Side-chain swaps in a nanobody against a DUF1653 protein

The target was a DUF1653 domain-containing protein from Neisseriaceae.

Target sequence: MSSNETSKPTEGFYIEASFDRIIAKEKKDREGNTYKAYYVGVIVRTEEATSLYQLKTKSPELYTKYKSGDPLRVRVMPRAFKDFLYFTIVE

Starting nanobody (VHH), numbered sequentially along the chain: EVQLVESGGGLVQTGGSLRLSCTASGSISSFNIIGWYRQVPGTQYELVAGIFNRRTLYYEDSVKGRFTISRDNAKNTLYLQMNSLKPEDTGMYYCAGTLPGTQKLSWGQGTQVTVSS

Predicted complex (target, then binder):
Amino acid sequence: MSSNETSKPTEGFYIEASFDRIIAKEKKDREGNTYKAYYVGVIVRTEEATSLYQLKTKSPELYTKYKSGDPLRVRVMPRAFKDFLYFTIVE
Amino acid sequence: EVQLVESGGGLVQTGGSLRLSCTASGSISSFNIIGWYRQVPGTQYELVAGIFNRRTLYYEDSVKGRFTISRDNAKNTLYLQMNSLKPEDTGMYYCAGTLPGTQKLSWGQGTQVTVSS
Repeated sequence: MSSNETSKPTEGFYIEASFDRIIAKEKKDREGNTYKAYYVGVIVRTEEATSLYQLKTKSPELYTKYKSGDPLRVRVMPRAFKDFLYFTIVE
Repeated sequence: EVQLVESGGGLVQTGGSLRLSCTASGSISSFNIIGWYRQVPGTQYELVAGIFNRRTLYYEDSVKGRFTISRDNAKNTLYLQMNSLKPEDTGMYYCAGTLPGTQKLSWGQGTQVTVSS
């Protein structure tokens, strides 16, 4: 039996999901300048439902090696704005 | 539409305790993410404590060790036990959650917590 031990989680939620795809969205800053915001699309399956989440990342290059369906475990910081829950990956 | 109703807020002295309750009109176990939020500067809300996929607990650093989130599915109620309260904990606390398939939050009306010196 391996002597591996699971590291204790640090701050934030951990999401265990299947990788779906990298998503780029064009946004405007407060000065009106255009920039791209990147997200990791993931799928979480339970007995009751399948959920699709978009997880914001500052480092999309970390996810270009994933194929659809690959397992993914990432730490996120949730925040709410208006009626919507946003997740940002903590890399 | 699932409705969430908070209760248990109030005025308490520093060092005191409160227990917040949140009752759902539907099944509270239907939420894949449910938790307690409070407003932060800039009209955003931060998750103070949450339950993801019925198992994973989250606590904001400032409340870790003082607050405990729990859920009683039989009573259809989410709880936040708030101990060792500080004036900085003062605010409106909202119960909110997402159903599977969406990131849209269902919000309660909020319950006021005021911690005096």

All structures and binding outcomes here were predicted by computation, and none was tested by experiment.

Introducing Gln103→Ser into the binder left its predicted affinity about the same. In CDR3, Gln103 had rested against target Tyr53, Phe84 and Phe87 and hydrogen-bonded to the backbone of target Gln54 and Leu85. Serine retained only the backbone-to-backbone bond with Leu85, suggesting that the glutamine side chain was dispensable. The starting design remained the best design so far.

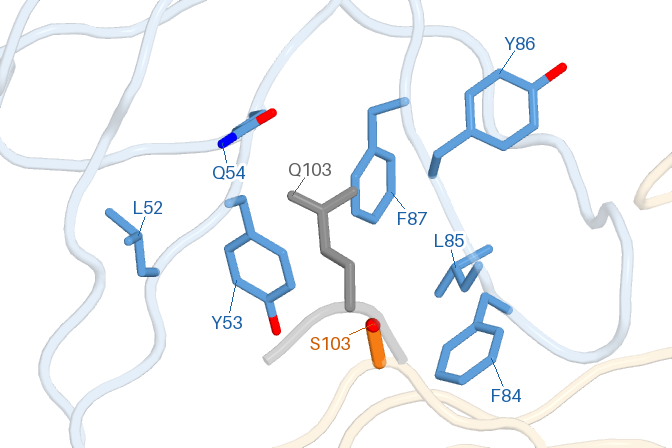
Gln103→Ser near target Tyr53, Gln54, Phe84, Leu85 and Phe87, with the old side chain gray, the new one orange and target residues blue. Here and below, any dashes link polar atoms that lie close in one sampled model; some don't hold up in repeat predictions, and the text doesn't count them.

With Leu105→Arg, predicted binding fell sharply. This CDR3 leucine had nestled among target Ala80, Asp83, Phe84 and Leu85, pairing its backbone with that of Asp83. The variant could not be placed reliably on the target and was dropped. A long, charged side chain probably suited this largely nonpolar site poorly, despite the nearby aspartate.

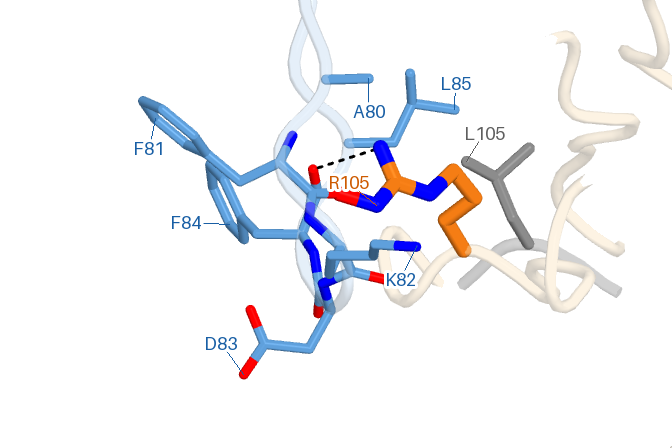
Leu105→Arg beside the target stretch from Ala80 to Leu85.

Once Ser29→Gly was made, binding was expected to stay level with the best design so far. The CDR1 serine had only grazed target Glu48, and glycine made no lasting contact, so there was apparently little to lose. The swap was not kept.

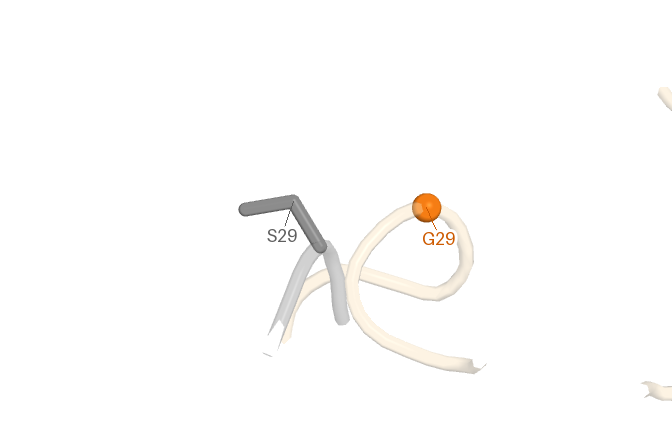
Ser29→Gly, with no target residue close enough to be drawn.

Introducing Gln103→Trp lowered the binder's predicted affinity. No dependable bound arrangement emerged, and glutamine stayed. Since serine had been tolerated here, the likelier problem was fitting a bulky indole beside target Tyr53, Phe84 and Phe87, rather than losing the glutamine's hydrogen bonds.

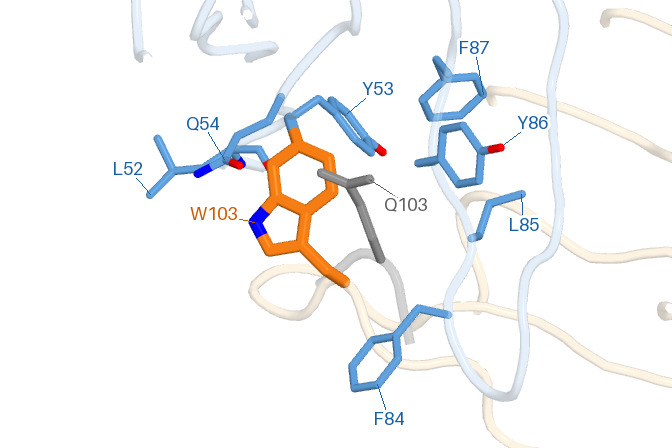
Gln103→Trp among target Tyr53, Gln54, Phe84, Leu85 and Phe87.

For Thr102→Ser, modelled binding stayed put. The CDR3 threonine had no persistent partner, and serine merely brushed target Tyr53. Binder Trp107 gained a hydrogen bond to target Asp83, as it had with Gln103→Ser and Ser29→Gly, again without evident benefit. Threonine was retained.

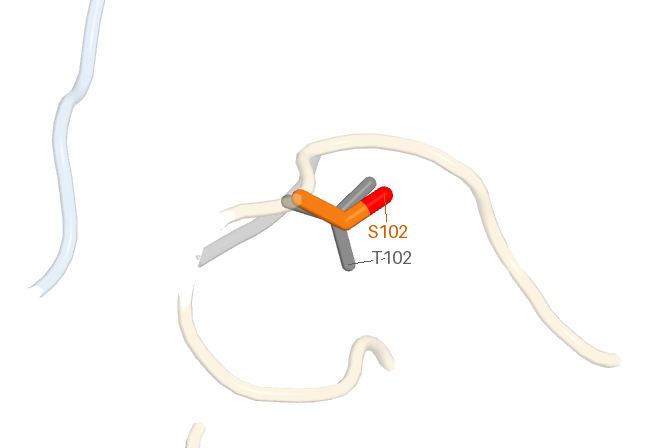
Thr102→Ser, with no target residue within drawing range.

The Leu57→Ser variant was expected to bind about as well as the best design so far. Neither side chain at this CDR2 position engaged the target consistently, which may explain why exchanging a hydrophobic group for a small polar one mattered little. The swap was set aside.

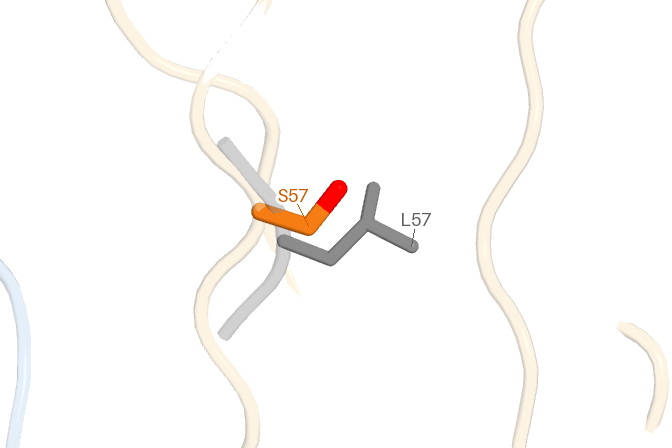
Leu57→Ser, with no target residue near enough to appear.

Introducing Gly50→Arg + Phe52→Ser + Tyr58→Met + Thr102→Val greatly lowered predicted affinity. In CDR2, Phe52 had lain against target Phe13, and Tyr58 against target Gly12 and Phe13, whereas binder Gly50 and Thr102 had no stable contacts. The variant could not be positioned with confidence and was discarded. Removing both aromatic rings was a plausible cause, but so was putting arginine where there had been no side chain, and the effects could not be separated.

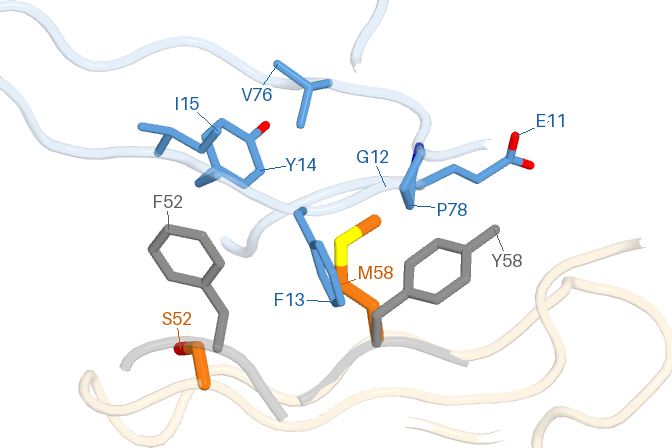
Tyr58→Met + Phe52→Ser, with the variant laid onto the earlier design's pose, near target Gly12, Phe13, Tyr14 and Pro78.

With Leu57→Gly, computed binding was essentially unchanged. Glycine came just within reach of target Gly12 and Phe13, where leucine had made no regular contact. Like serine before it, glycine indicated that this position did not need a large side chain. It was not carried forward.

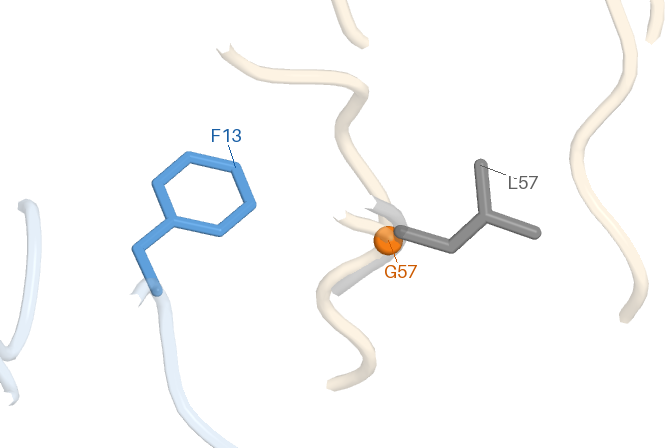
Leu57→Gly next to target Phe13.

Once Thr56→Leu was in place, binding was expected to match that of the best design so far. The CDR2 threonine had skimmed target Phe13 and Tyr14. Leucine settled more fully against Phe13, but binder Gln103 lost its packing with target Phe87. Gain and loss may have cancelled, and the starting design stood.

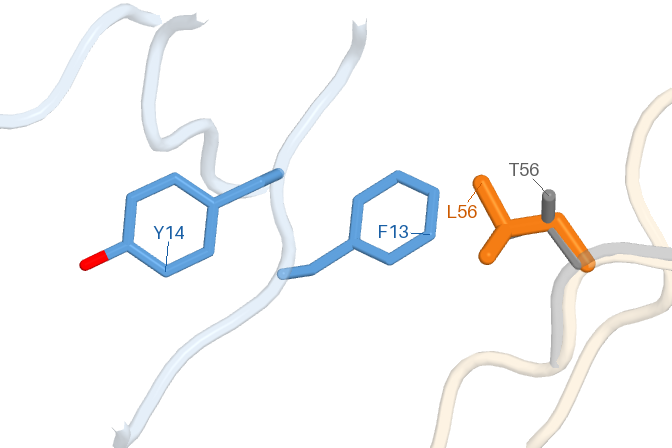
Thr56→Leu beside target Phe13 and Tyr14, with the old binder laid onto the new pose.

Introducing Arg54→His raised the binder's predicted affinity. The CDR2 arginine had both packed against target Glu48 and formed a salt bridge with it, and histidine kept only the packing. Binder Tyr58 also lost contact with target Gly12. These losses did not explain the improvement, although an exposed salt bridge often contributes little once the costs of desolvating and ordering the side chains are paid. This variant became the best design so far.

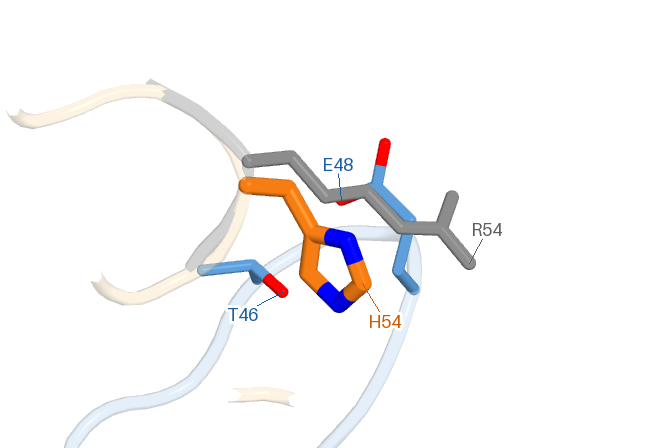
Arg54→His near target Thr46 and Glu48, with the old binder laid onto the new pose.

With Gly101→Gln added to the His54 design, predicted binding went up greatly. The CDR3 glycine had lightly touched target Thr50, and glutamine itself held no lasting contact. Its neighbour Pro100, however, gained packing against target Ser51 and a backbone-to-backbone hydrogen bond with target Leu52. Replacing a flexible glycine may have favored a loop shape able to pair with this target strand. The swap was carried forward.

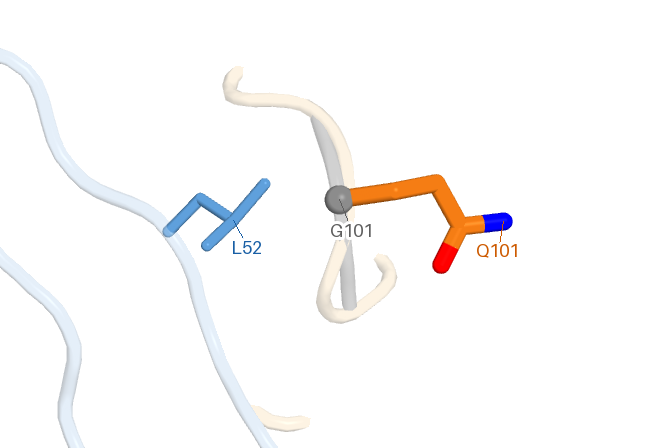
Gly101→Gln beside target Leu52.

Once Ile33→Val + Leu99→Phe + Gln101→Arg + Lys104→Tyr were made together, binding was expected to increase over the best design so far. In CDR1, Val33 kept the contacts that isoleucine by then had with target Tyr53 and Leu85, but not that with Phe87. In CDR3, Phe99 had no steady partner, like the leucine before it. Binder Arg101 reached the target where glutamine had not, hydrogen-bonding to the backbone of Thr50 and lying against Leu52. Binder Tyr104 gave up the lysine's salt bridge with target Asp83 but stayed against target Phe84, and framework Gln44 gained a hydrogen bond to target Arg79. The new Arg101 contacts may have helped, but no swap was isolated. All four were carried forward.

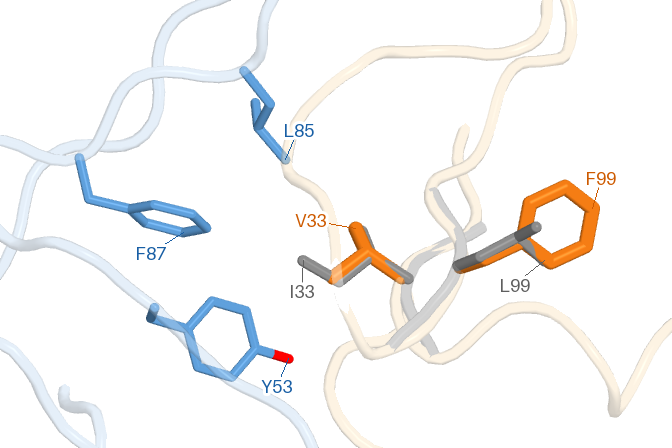
Ile33→Val + Leu99→Phe with target Tyr53, Leu85 and Phe87.

Introducing Tyr58→Val into that design lowered its predicted affinity steeply. The tyrosine had spanned target Phe13 and Pro78, while the shorter valine reached only Phe13. Binder Trp107 gained packing with target Ala80, but binder Gln44 lost its bond to target Arg79, and binder Pro100 its contact with target Ser51. A broad ring here may have helped seat the whole nanobody, and tyrosine was retained.

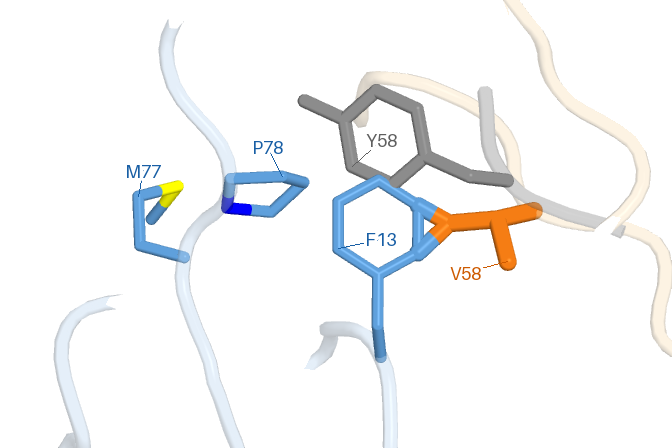
Tyr58→Val facing target Phe13, Met77 and Pro78.

For Leu57→Trp, modelled binding went down. Both side chains only grazed target Phe13, yet binder Pro100 again lost its packing against target Ser51. The local contacts did not account for the decline. Because serine and glycine had been tolerated, albeit in the starting design, the added bulk may have disturbed the fit indirectly. The swap was rejected.

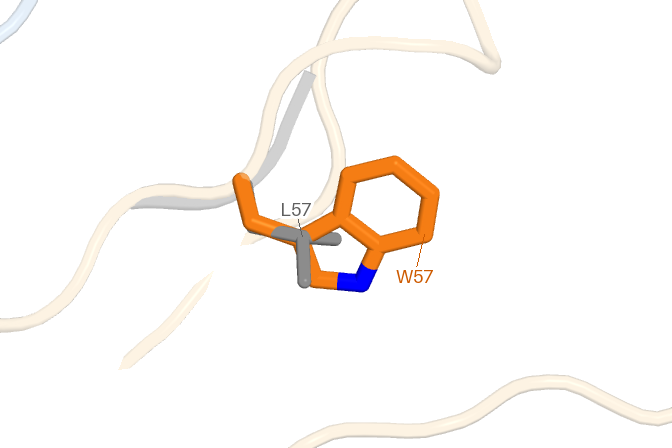
Leu57→Trp, with no target residue close enough to be shown.

The Tyr104→His variant was expected to stay level with the best design so far. Histidine leaned on target Asp83 instead of Phe84. Elsewhere, binder Trp107 gained packing with target Ala80, while binder Gln44 lost it with target Phe81. The exchange appeared roughly even, and tyrosine stayed.

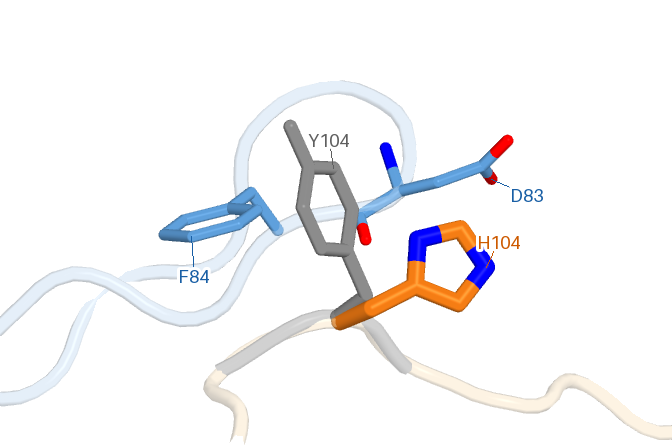
Tyr104→His beside target Asp83 and Phe84.

Introducing Tyr58→Trp kept predicted affinity about where it was. Tryptophan preserved the contacts with target Phe13 and Pro78 and extended to target Gly12 and Met77. Taken with the valine result, this suggested that bridging Phe13 and Pro78 mattered, whereas covering more surface added little. The swap was not adopted.

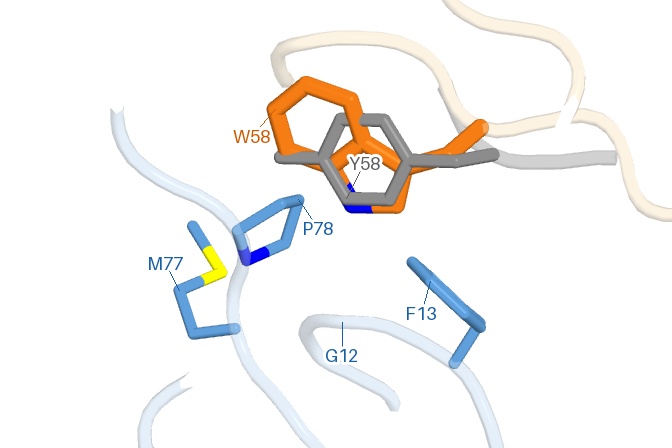
Tyr58→Trp against target Gly12, Phe13, Met77 and Pro78.

The best design overall carried Ile33→Val + Arg54→His + Leu99→Phe + Gly101→Arg + Lys104→Tyr. It was predicted to bind far better than the starting nanobody, and its interface was modelled with confidence.

Final sequence: EVQLVESGGGLVQTGGSLRLSCTASGSISSFNVIGWYRQVPGTQYELVAGIFNHRTLYYEDSVKGRFTISRDNAKNTLYLQMNSLKPEDTGMYYCAGTFPRTQYLSWGQGTQVTVSS

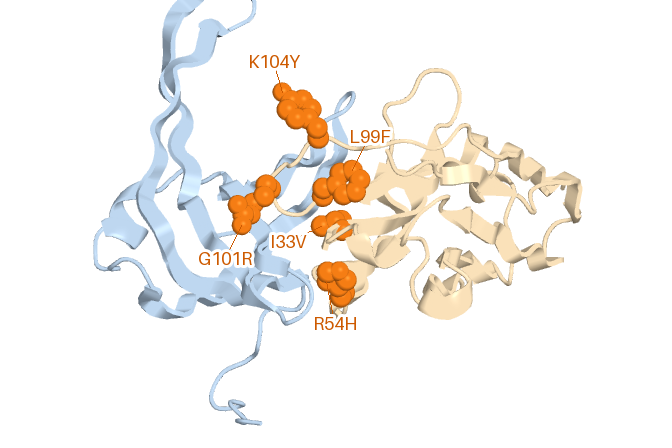
The whole final complex, with the target pale blue, the binder pale orange and the side chains that differ from the start as orange spheres.

Taken together, the predictions favored a binder whose CDR3 backbone paired with two stretches of the target: binder Pro100 with target Leu52, and binder Gln103 and Leu105 with target Leu85 and Asp83, respectively. At binder position 101 they favored glutamine over glycine, and arginine served within a combined variant. Position 103 accepted a small or medium polar side chain, position 104 took tyrosine or histidine about equally, and position 105 preferred nonpolar leucine to arginine. Binder Val33 and Thr98 added packing around target Leu85, while framework Tyr37, Gln44, Leu47 and Trp107, which were never varied, met the target between Pro78 and Asp83.

In CDR2, the predictions favored an aromatic side chain at position 58 large enough to span target Phe13 and Pro78. Binder Phe52 shared that patch, although it was never swapped alone. At position 54, histidine was preferred to arginine despite the lost salt bridge with target Glu48. The binder changes to avoid, by these predictions, were arginine at 105, tryptophan at 103 or 57, valine at 58, and the combined swap that removed both CDR2 aromatic rings while placing arginine at 50 and valine at 102.